# Replacements in a nanobody designed against a DUF6593 protein

The target is a DUF6593 domain-containing protein from Botryobasidium botryosum FD-172 SS1.

Target sequence: MSPPQVANSLAFYLSPNSVRNTIITGSDVSYEIATPKEIFHSGDRVTTITRVERNGEKRVVGEYVWPALKKSRVRVLLADGDALGAWVPTNDFLLRRGGILLSTSRSFSGANGVQYKWSIKGFVGQHLTLTYDSNESAQGPYALAVFHLPRRNIGLQEVRGAYLEVSPTVQSDLDVIIVTFLLVERERRDRERGANAAA

Starting nanobody, numbered sequentially: EVQLLESGGGLVQPGGSLRLSCAASGRTSGIYTMAWFRQAPGKERELVSEISDDGSTNYADSVKGRFTISRDNSKNTLYLQMNSLKPEDTAVYYCNARALRGYRIDHYWGQGTLVTVSS

Folding the sequences together gives this model.
Amino acid sequence: MSPPQVANSLAFYLSPNSVRNTIITGSDVSYEIATPKEIFHSGDRVTTITRVERNGEKRVVGEYVWPALKKSRVRVLLADGDALGAWVPTNDFLLRRGGILLSTSRSFSGANGVQYKWSIKGFVGQHLTLTYDSNESAQGPYALAVFHLPRRNIGLQEVRGAYLEVSPTVQSDLDVIIVTFLLVERERRDRERGANAAA
Amino acid sequence: EVQLLESGGGLVQPGGSLRLSCAASGRTSGIYTMAWFRQAPGKERELVSEISDDGSTNYADSVKGRFTISRDNSKNTLYLQMNSLKPEDTAVYYCNARALRGYRIDHYWGQGTLVTVSS
Repeated sequence: MSPPQVANSLAFYLSPNSVRNTIITGSDVSYEIATPKEIFHSGDRVTTITRVERNGEKRVVGEYVWPALKKSRVRVLLADGDALGAWVPTNDFLLRRGGILLSTSRSFSGANGVQYKWSIKGFVGQHLTLTYDSNESAQGPYALAVFHLPRRNIGLQEVRGAYLEVSPTVQSDLDVIIVTFLLVERERRDRERGANAAA
Repeated sequence: EVQLLESGGGLVQPGGSLRLSCAASGRTSGIYTMAWFRQAPGKERELVSEISDDGSTNYADSVKGRFTISRDNSKNTLYLQMNSLKPEDTAVYYCNARALRGYRIDHYWGQGTLVTVSS
């Protein structure tokens, strides 16, 4: 019996490796992530996530705020596609998975009630990984998305930039996957900074 | 365009050891992860271990401490050292390579090598 064929994945490159000011570039669609340097409104800096089509058409698909002393908030494009929805606390949008002892995973809903979960996977050099959020223990070989950190050579020259690997099977939810990726990766980076400072 | 050829499978008794090899040839530039998968009869293919281009490794819980993945970049060869083998390790073992091709990630598979652990 021939081994089953696994569908090829898509790569979306972050340049630079940032979650606040970057361009996430794919073959057919890109995302511009911008956070103004100046404070415009109520003192909060708004990070805007704009989908850019191959033909150059742009549409804001989400925004978030990440204040230093307040809880972060997010809003996303409504299902009708005309406007962003109301601001909600990030914790109401990305639900913690697990009990009070440890929660390294965040879940959210996509189209048609599909449930997704971001987790940190890997033995060394943790990778943020997207899977379906189901009660079955899915140990399949292929995540729905995986974030890959930049690779550097011995001289610390970057030989491969950071990129998000995404399964073609979830392309209809790509916008919300990008928004949630940015939020969860920001949270992960904040934790690493906190852990290093406490040592 | 990438060819993967596994070798080193065979019959071994429980507690024994085997070393699998996978030689990669062809358009090997861009390969960023190589892995071993296995498929037992009637079961789905499962990840056994993987090694990334930065040297980081990952192991299935069922093989941690018994299997060691390694790569010799000068020979484009992936290895799996399997120690303390158990009957439940019986499967066809497949080499896998994932290559970054611009905005596409291509997956390549070998034909597999059979490992049988039986007294």

All structures and binding outcomes described here are computed, not measured.

## S56V, T57I and I105V

Together, S56V, T57I and I105V improve predicted binding. In CDR2, V56 rests against target G125, Q126 and H127, and I57 forms backbone hydrogen bonds with target F123 and V124, where the old residues made only glancing contact. In CDR3, V105 keeps the backbone bond to target S9 but loses packing on A11. Closer CDR2 contact may explain the gain, although no replacement is isolated. This variant becomes the template for further replacements.

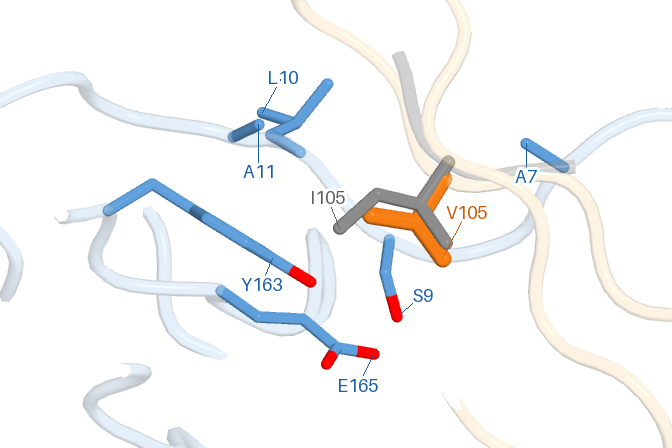
I105V near target S9, A11 and E165, with the old side chain gray, the new one orange and target residues blue. Dashes in these pictures mark polar contacts in a single prediction; only those that persist from model to model count as bonds in the text.

## D53L, Y59F and Y108L

Predicted affinity decreases sharply with D53L, Y59F and Y108L, and no reliable complex is modelled. Leucine cannot make the salt bridges that CDR2 D53 forms with target R151 and R160, a likely cause. However, binder Y59, which lies against target F123, changes too, as does Y108, which has no consistent contact. The template is kept.

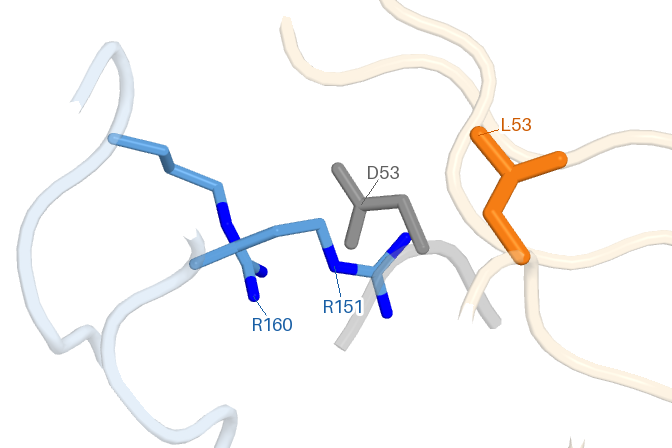
D53L beside target R151 and R160.

## I57M, Y103V and R104Q

I57M, Y103V and R104Q are predicted to impair binding severely, leaving the pose uncertain. CDR3 Y103 lies across target Y13, T25, G26 and S27, a surface that valine is probably too small to cover. Binder I57 contacts target V124 and R104 only grazes the target, but their contributions cannot be separated. None is retained.

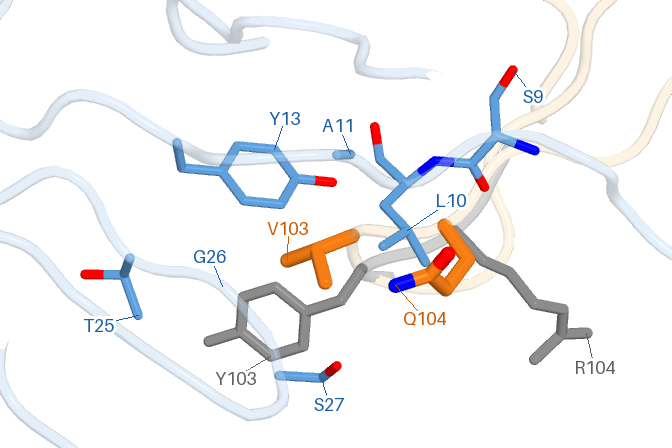
Y103V and R104Q, overlaid on the template pose, near target A11, Y13 and T25.

## R98Y and R104Q

With the CDR3 replacements R98Y and R104Q, predicted binding is reduced. Y98 packs against target H148, whereas arginine lay loosely near E165, and Q104 remains peripheral. The pose shifts: the framework gains contacts with target K121 and F123, but binder D53 loses its salt bridge to target R160 and binder D54 its hydrogen bond to target H127. These losses may outweigh the gains, and the template stands.

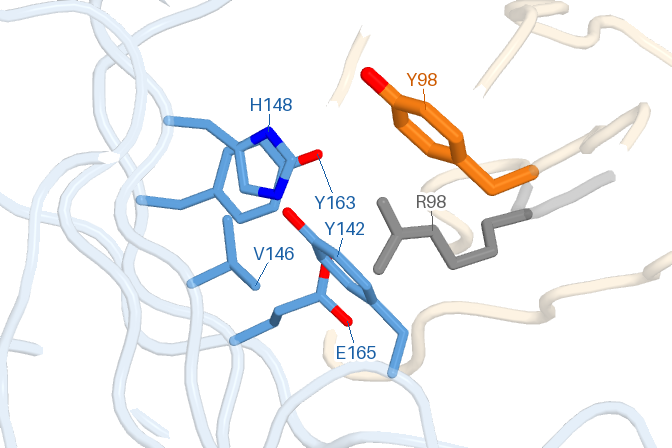
R98Y near target H148 and E165.

## D53Q

D53Q alone is predicted to be very harmful, and the nanobody has no dependable placement. Glutamine can form hydrogen bonds but lacks the charge that pairs with target R151 and R160. This suggests that polarity is not enough at this site, although the added length may also matter. Aspartate stays.

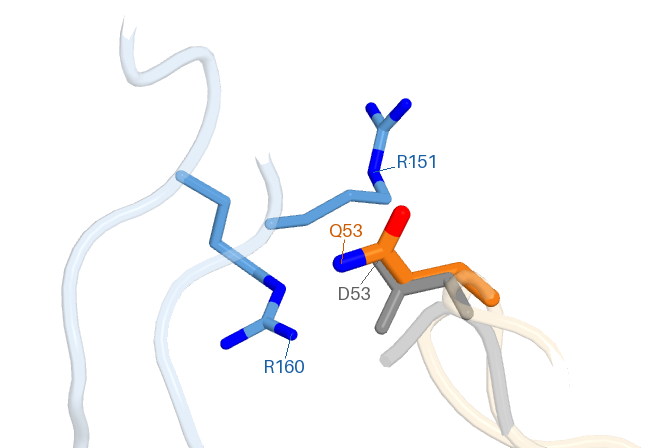
D53Q, overlaid on the template pose, beside target R151 and R160.

## Y103H

Predicted binding is essentially unchanged by Y103H. Histidine preserves the backbone pairing with target A11 and the packing on Y13, T25, G26 and S27, and adds hydrogen bonds to the A11 and T25 backbone. Either flat ring apparently suits this surface. The template keeps tyrosine.

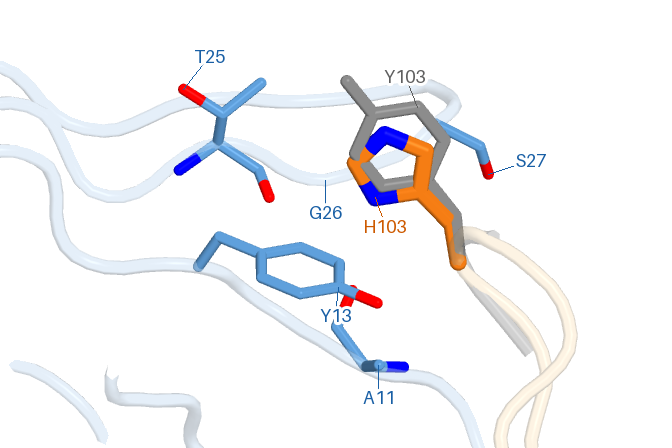
Y103H against target A11, Y13, T25, G26 and S27.

## L100F and H107R

Combining L100F and H107R greatly reduces predicted binding and yields no credible pose. In CDR3, L100 fits against target Y13, R160 and Y163, while H107 lightly contacts A7, N8, S9 and E165. Both new side chains are larger, so crowding at either site is possible. Neither is adopted.

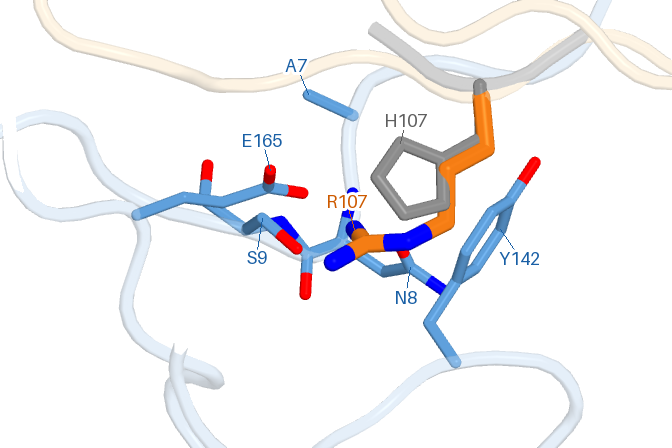
H107R, overlaid on the template pose, near target N8, S9 and E165.

## D53Y, V56L and R104N

A large decrease in predicted affinity follows D53Y, V56L and R104N, with no settled binding mode. Tyrosine removes the charge facing target R151 and R160. Given D53Q, that could suffice, obscuring any effect of leucine beside the target's G125–H127 loop or of asparagine at binder position 104. The variant is dropped.

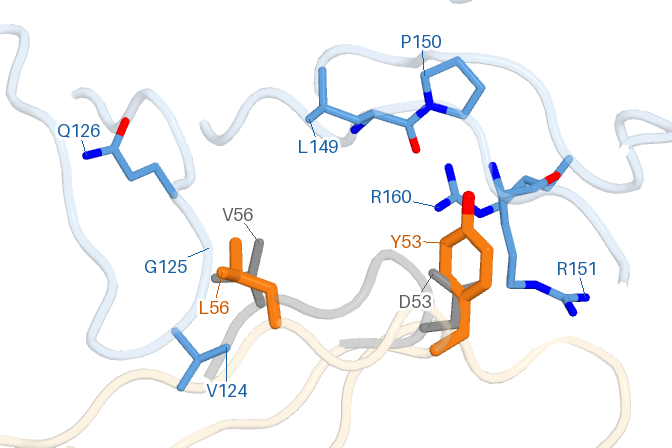
D53Y and V56L, overlaid on the template pose, near target G125, Q126, R151 and R160.

## D53E, N58E and R98W

D53E, N58E and R98W are predicted to be strongly harmful, and the complex is not reliably modelled. E53 keeps the charge, but its extra length may misalign it with target R151 and R160. Alternatively, a new charge at binder position 58, beside target G122, or a bulky tryptophan near target E165 could be responsible. The template is unchanged.

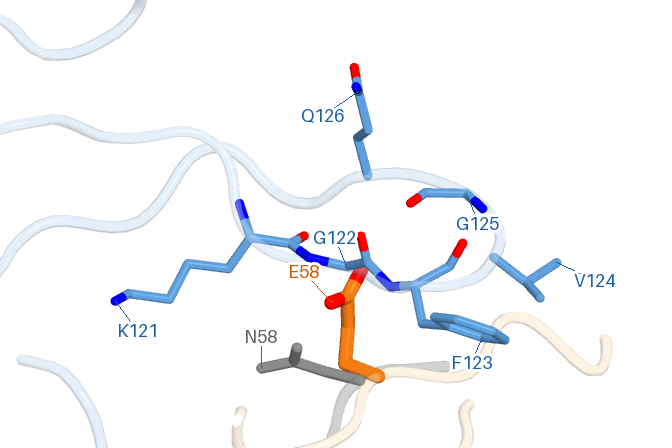
N58E, overlaid on the template pose, near target K121, G122 and F123.

## D53W, I57E and N58Q

Predicted binding is heavily reduced by D53W, I57E and N58Q, and no trustworthy pose emerges. Tryptophan cannot form salt bridges with the target arginines, and E57 puts a charge where isoleucine met hydrophobic target V124. Either could contribute, while the effect of Q58 near target G122 is unresolved. All are discarded.

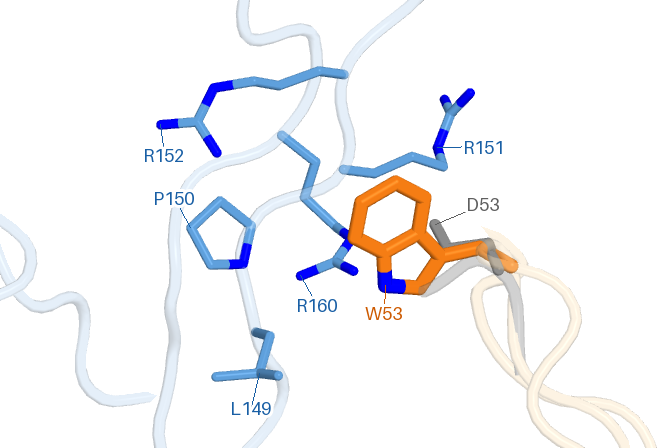
D53W, overlaid on the template pose, near target R151 and R160.

## D53T and L100G

The pair D53T and L100G is predicted to impair binding drastically, leaving the nanobody's position undefined. Threonine is close to aspartate in size but neutral, and glycine removes the side chain that packs on target Y13, R160 and Y163. Both losses plausibly matter, and the template is retained.

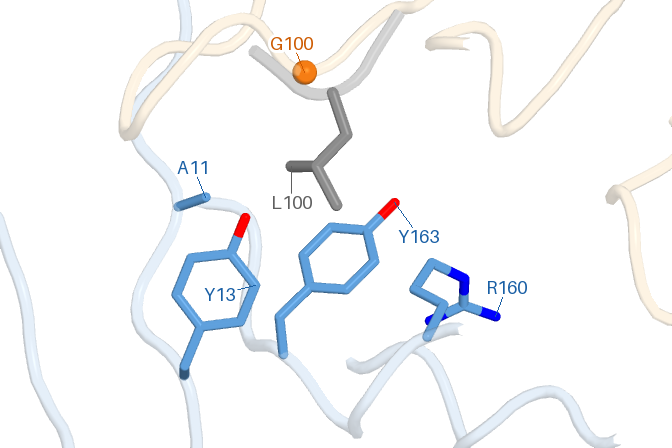
L100G, overlaid on the template pose, near target Y13, R160 and Y163.

## V56Y and Y59M

Predicted affinity increases with V56Y and Y59M. Y56 keeps valine's contacts with target G125, Q126 and H127 and extends to K121 and G122. M59 packs on target F123 as tyrosine did, and binder I57 and K64 now pack there too. Broader coverage of this loop may underlie the gain, though neither replacement is tested alone. This variant is the new template.

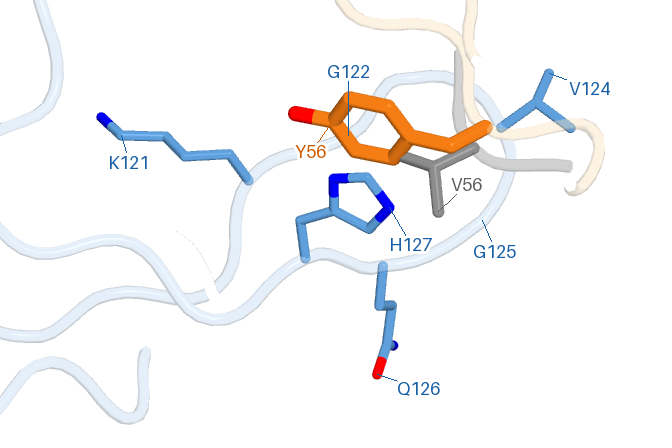
V56Y near target K121, G122, G125, Q126 and H127.

## N58R

N58R is predicted to impair binding. Asparagine only brushes target K121, G122 and F123, whereas arginine reaches the backbone of target P141 with a hydrogen bond. That added contact does not explain the decrease, and N58 is kept.

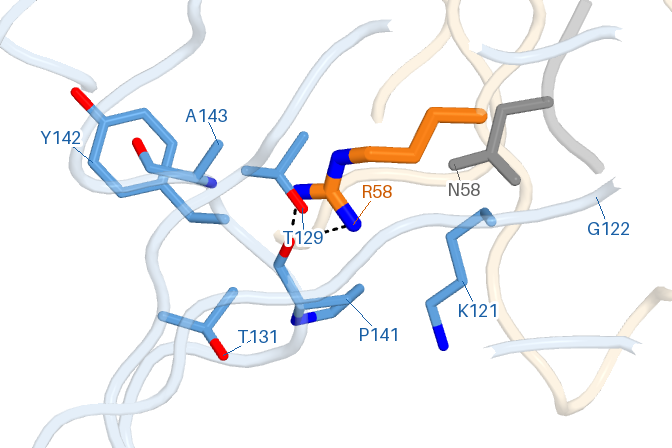
N58R near target K121, G122 and P141.

## D54L and D106H

When D54L and D106H are introduced, predicted affinity decreases. In CDR2, L54 trades a hydrogen bond to target H127 for packing on L149 and R151. In CDR3, H106 touches target N8 without aspartate's hydrogen bond. Binder Y56 and I57 also lose some packing on target K121–F123. The new contacts seem not to compensate, so both aspartates remain.

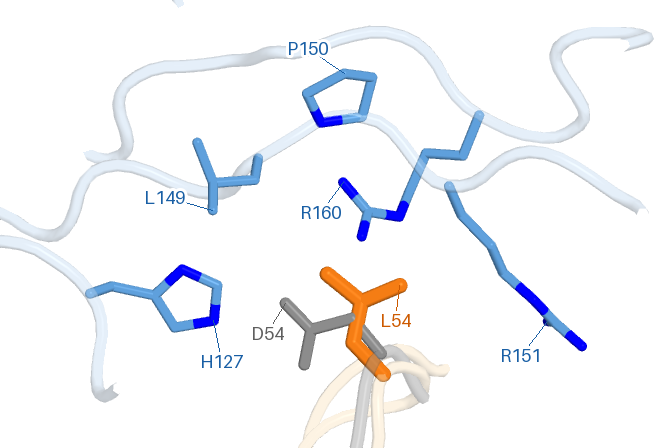
D54L near target H127, L149 and R151.

## G55H, Y103R and R104T

Predicted binding is markedly reduced with G55H, Y103R and R104T, and no convincing pose is found. Flexible, charged arginine may substitute poorly for the ring on target Y13 and T25–S27. Binder G55, near target V124, may provide backbone flexibility, and R104 now packs on target N8, so the cause is ambiguous. The template stands.

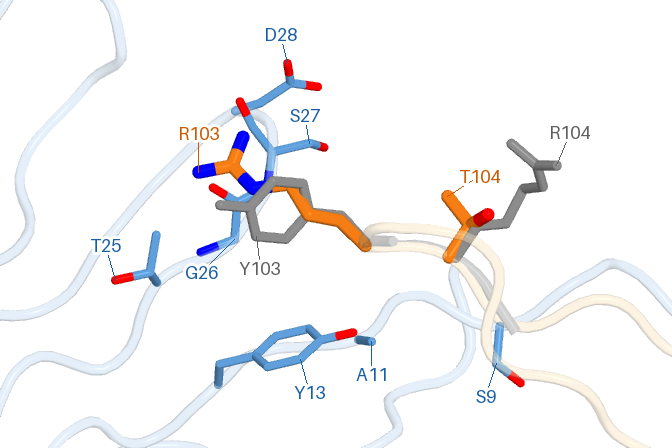
Y103R and R104T, overlaid on the template pose, near target S9, Y13 and T25.

## S52F

The single CDR2 replacement S52F is predicted to improve binding. Serine scarcely reaches target H127, whereas phenylalanine packs against H127, V146 and H148, apparently filling space on that surface. Binder R98 gains a salt bridge, and H107 a hydrogen bond, to target E165. Binder Y56 loses its packing on target K121 and G122, and I57 its backbone bond to target F123. F52 enters the template.

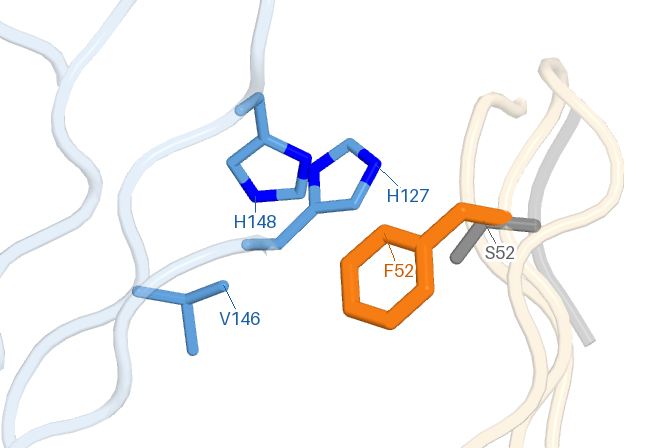
S52F against target H127, V146 and H148.

## Y32Q

Y32Q, in CDR1, is predicted to be harmless, with no clear benefit. Tyrosine packs on target R160 and Y163, while glutamine loses Y163 but adds a hydrogen bond to R160. These changes may offset each other, and Y32 stays.

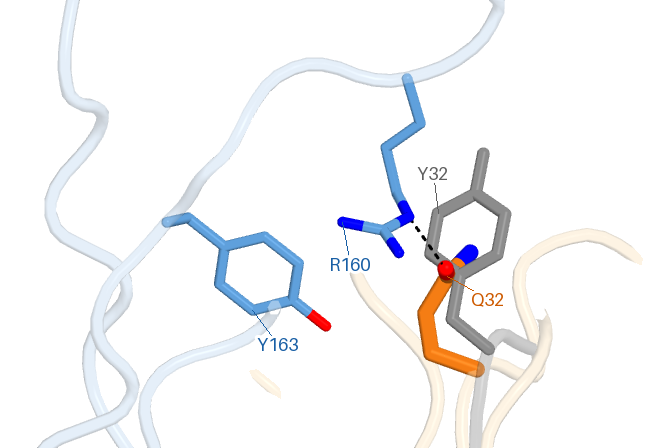
Y32Q beside target R160 and Y163.

## Final design and target preferences

The best design carries S52F, S56Y, T57I, Y59M and I105V. Its interface is confidently modelled, and its predicted binding is greatly improved over the start.

Final sequence: EVQLLESGGGLVQPGGSLRLSCAASGRTSGIYTMAWFRQAPGKERELVSEIFDDGYINMADSVKGRFTISRDNSKNTLYLQMNSLKPEDTAVYYCNARALRGYRVDHYWGQGTLVTVSS

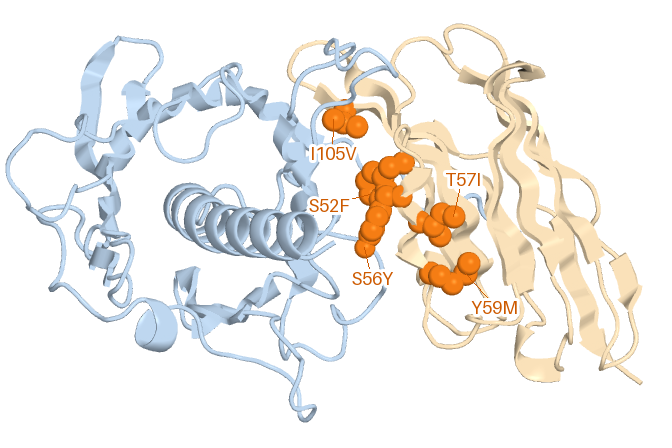
The final complex, with the target pale blue, the binder pale orange and side chains that differ from the start as orange spheres.

In CDR2, the predictions favor aspartate at position 53, facing target R151 and R160, and phenylalanine at 52, against target H127, V146 and H148. Combined replacements also support Y56 on the target's G125–H127 loop and a hydrogen-bonding D54 beside target H127.

In CDR3, positions 103 and 105 pair through their backbones with target A11 and S9. A flat ring, tyrosine or histidine, suits position 103. L100 against target Y13 and Y163, and R98 opposite target E165, appear worth keeping, although neither is changed alone. Position 32 in CDR1 accepts tyrosine or glutamine.

The predictions argue most strongly against replacing D53: every variant that does so fares much worse, though only D53Q isolates the position. They also disfavor arginine at 58, where an added hydrogen bond accompanies lower predicted affinity.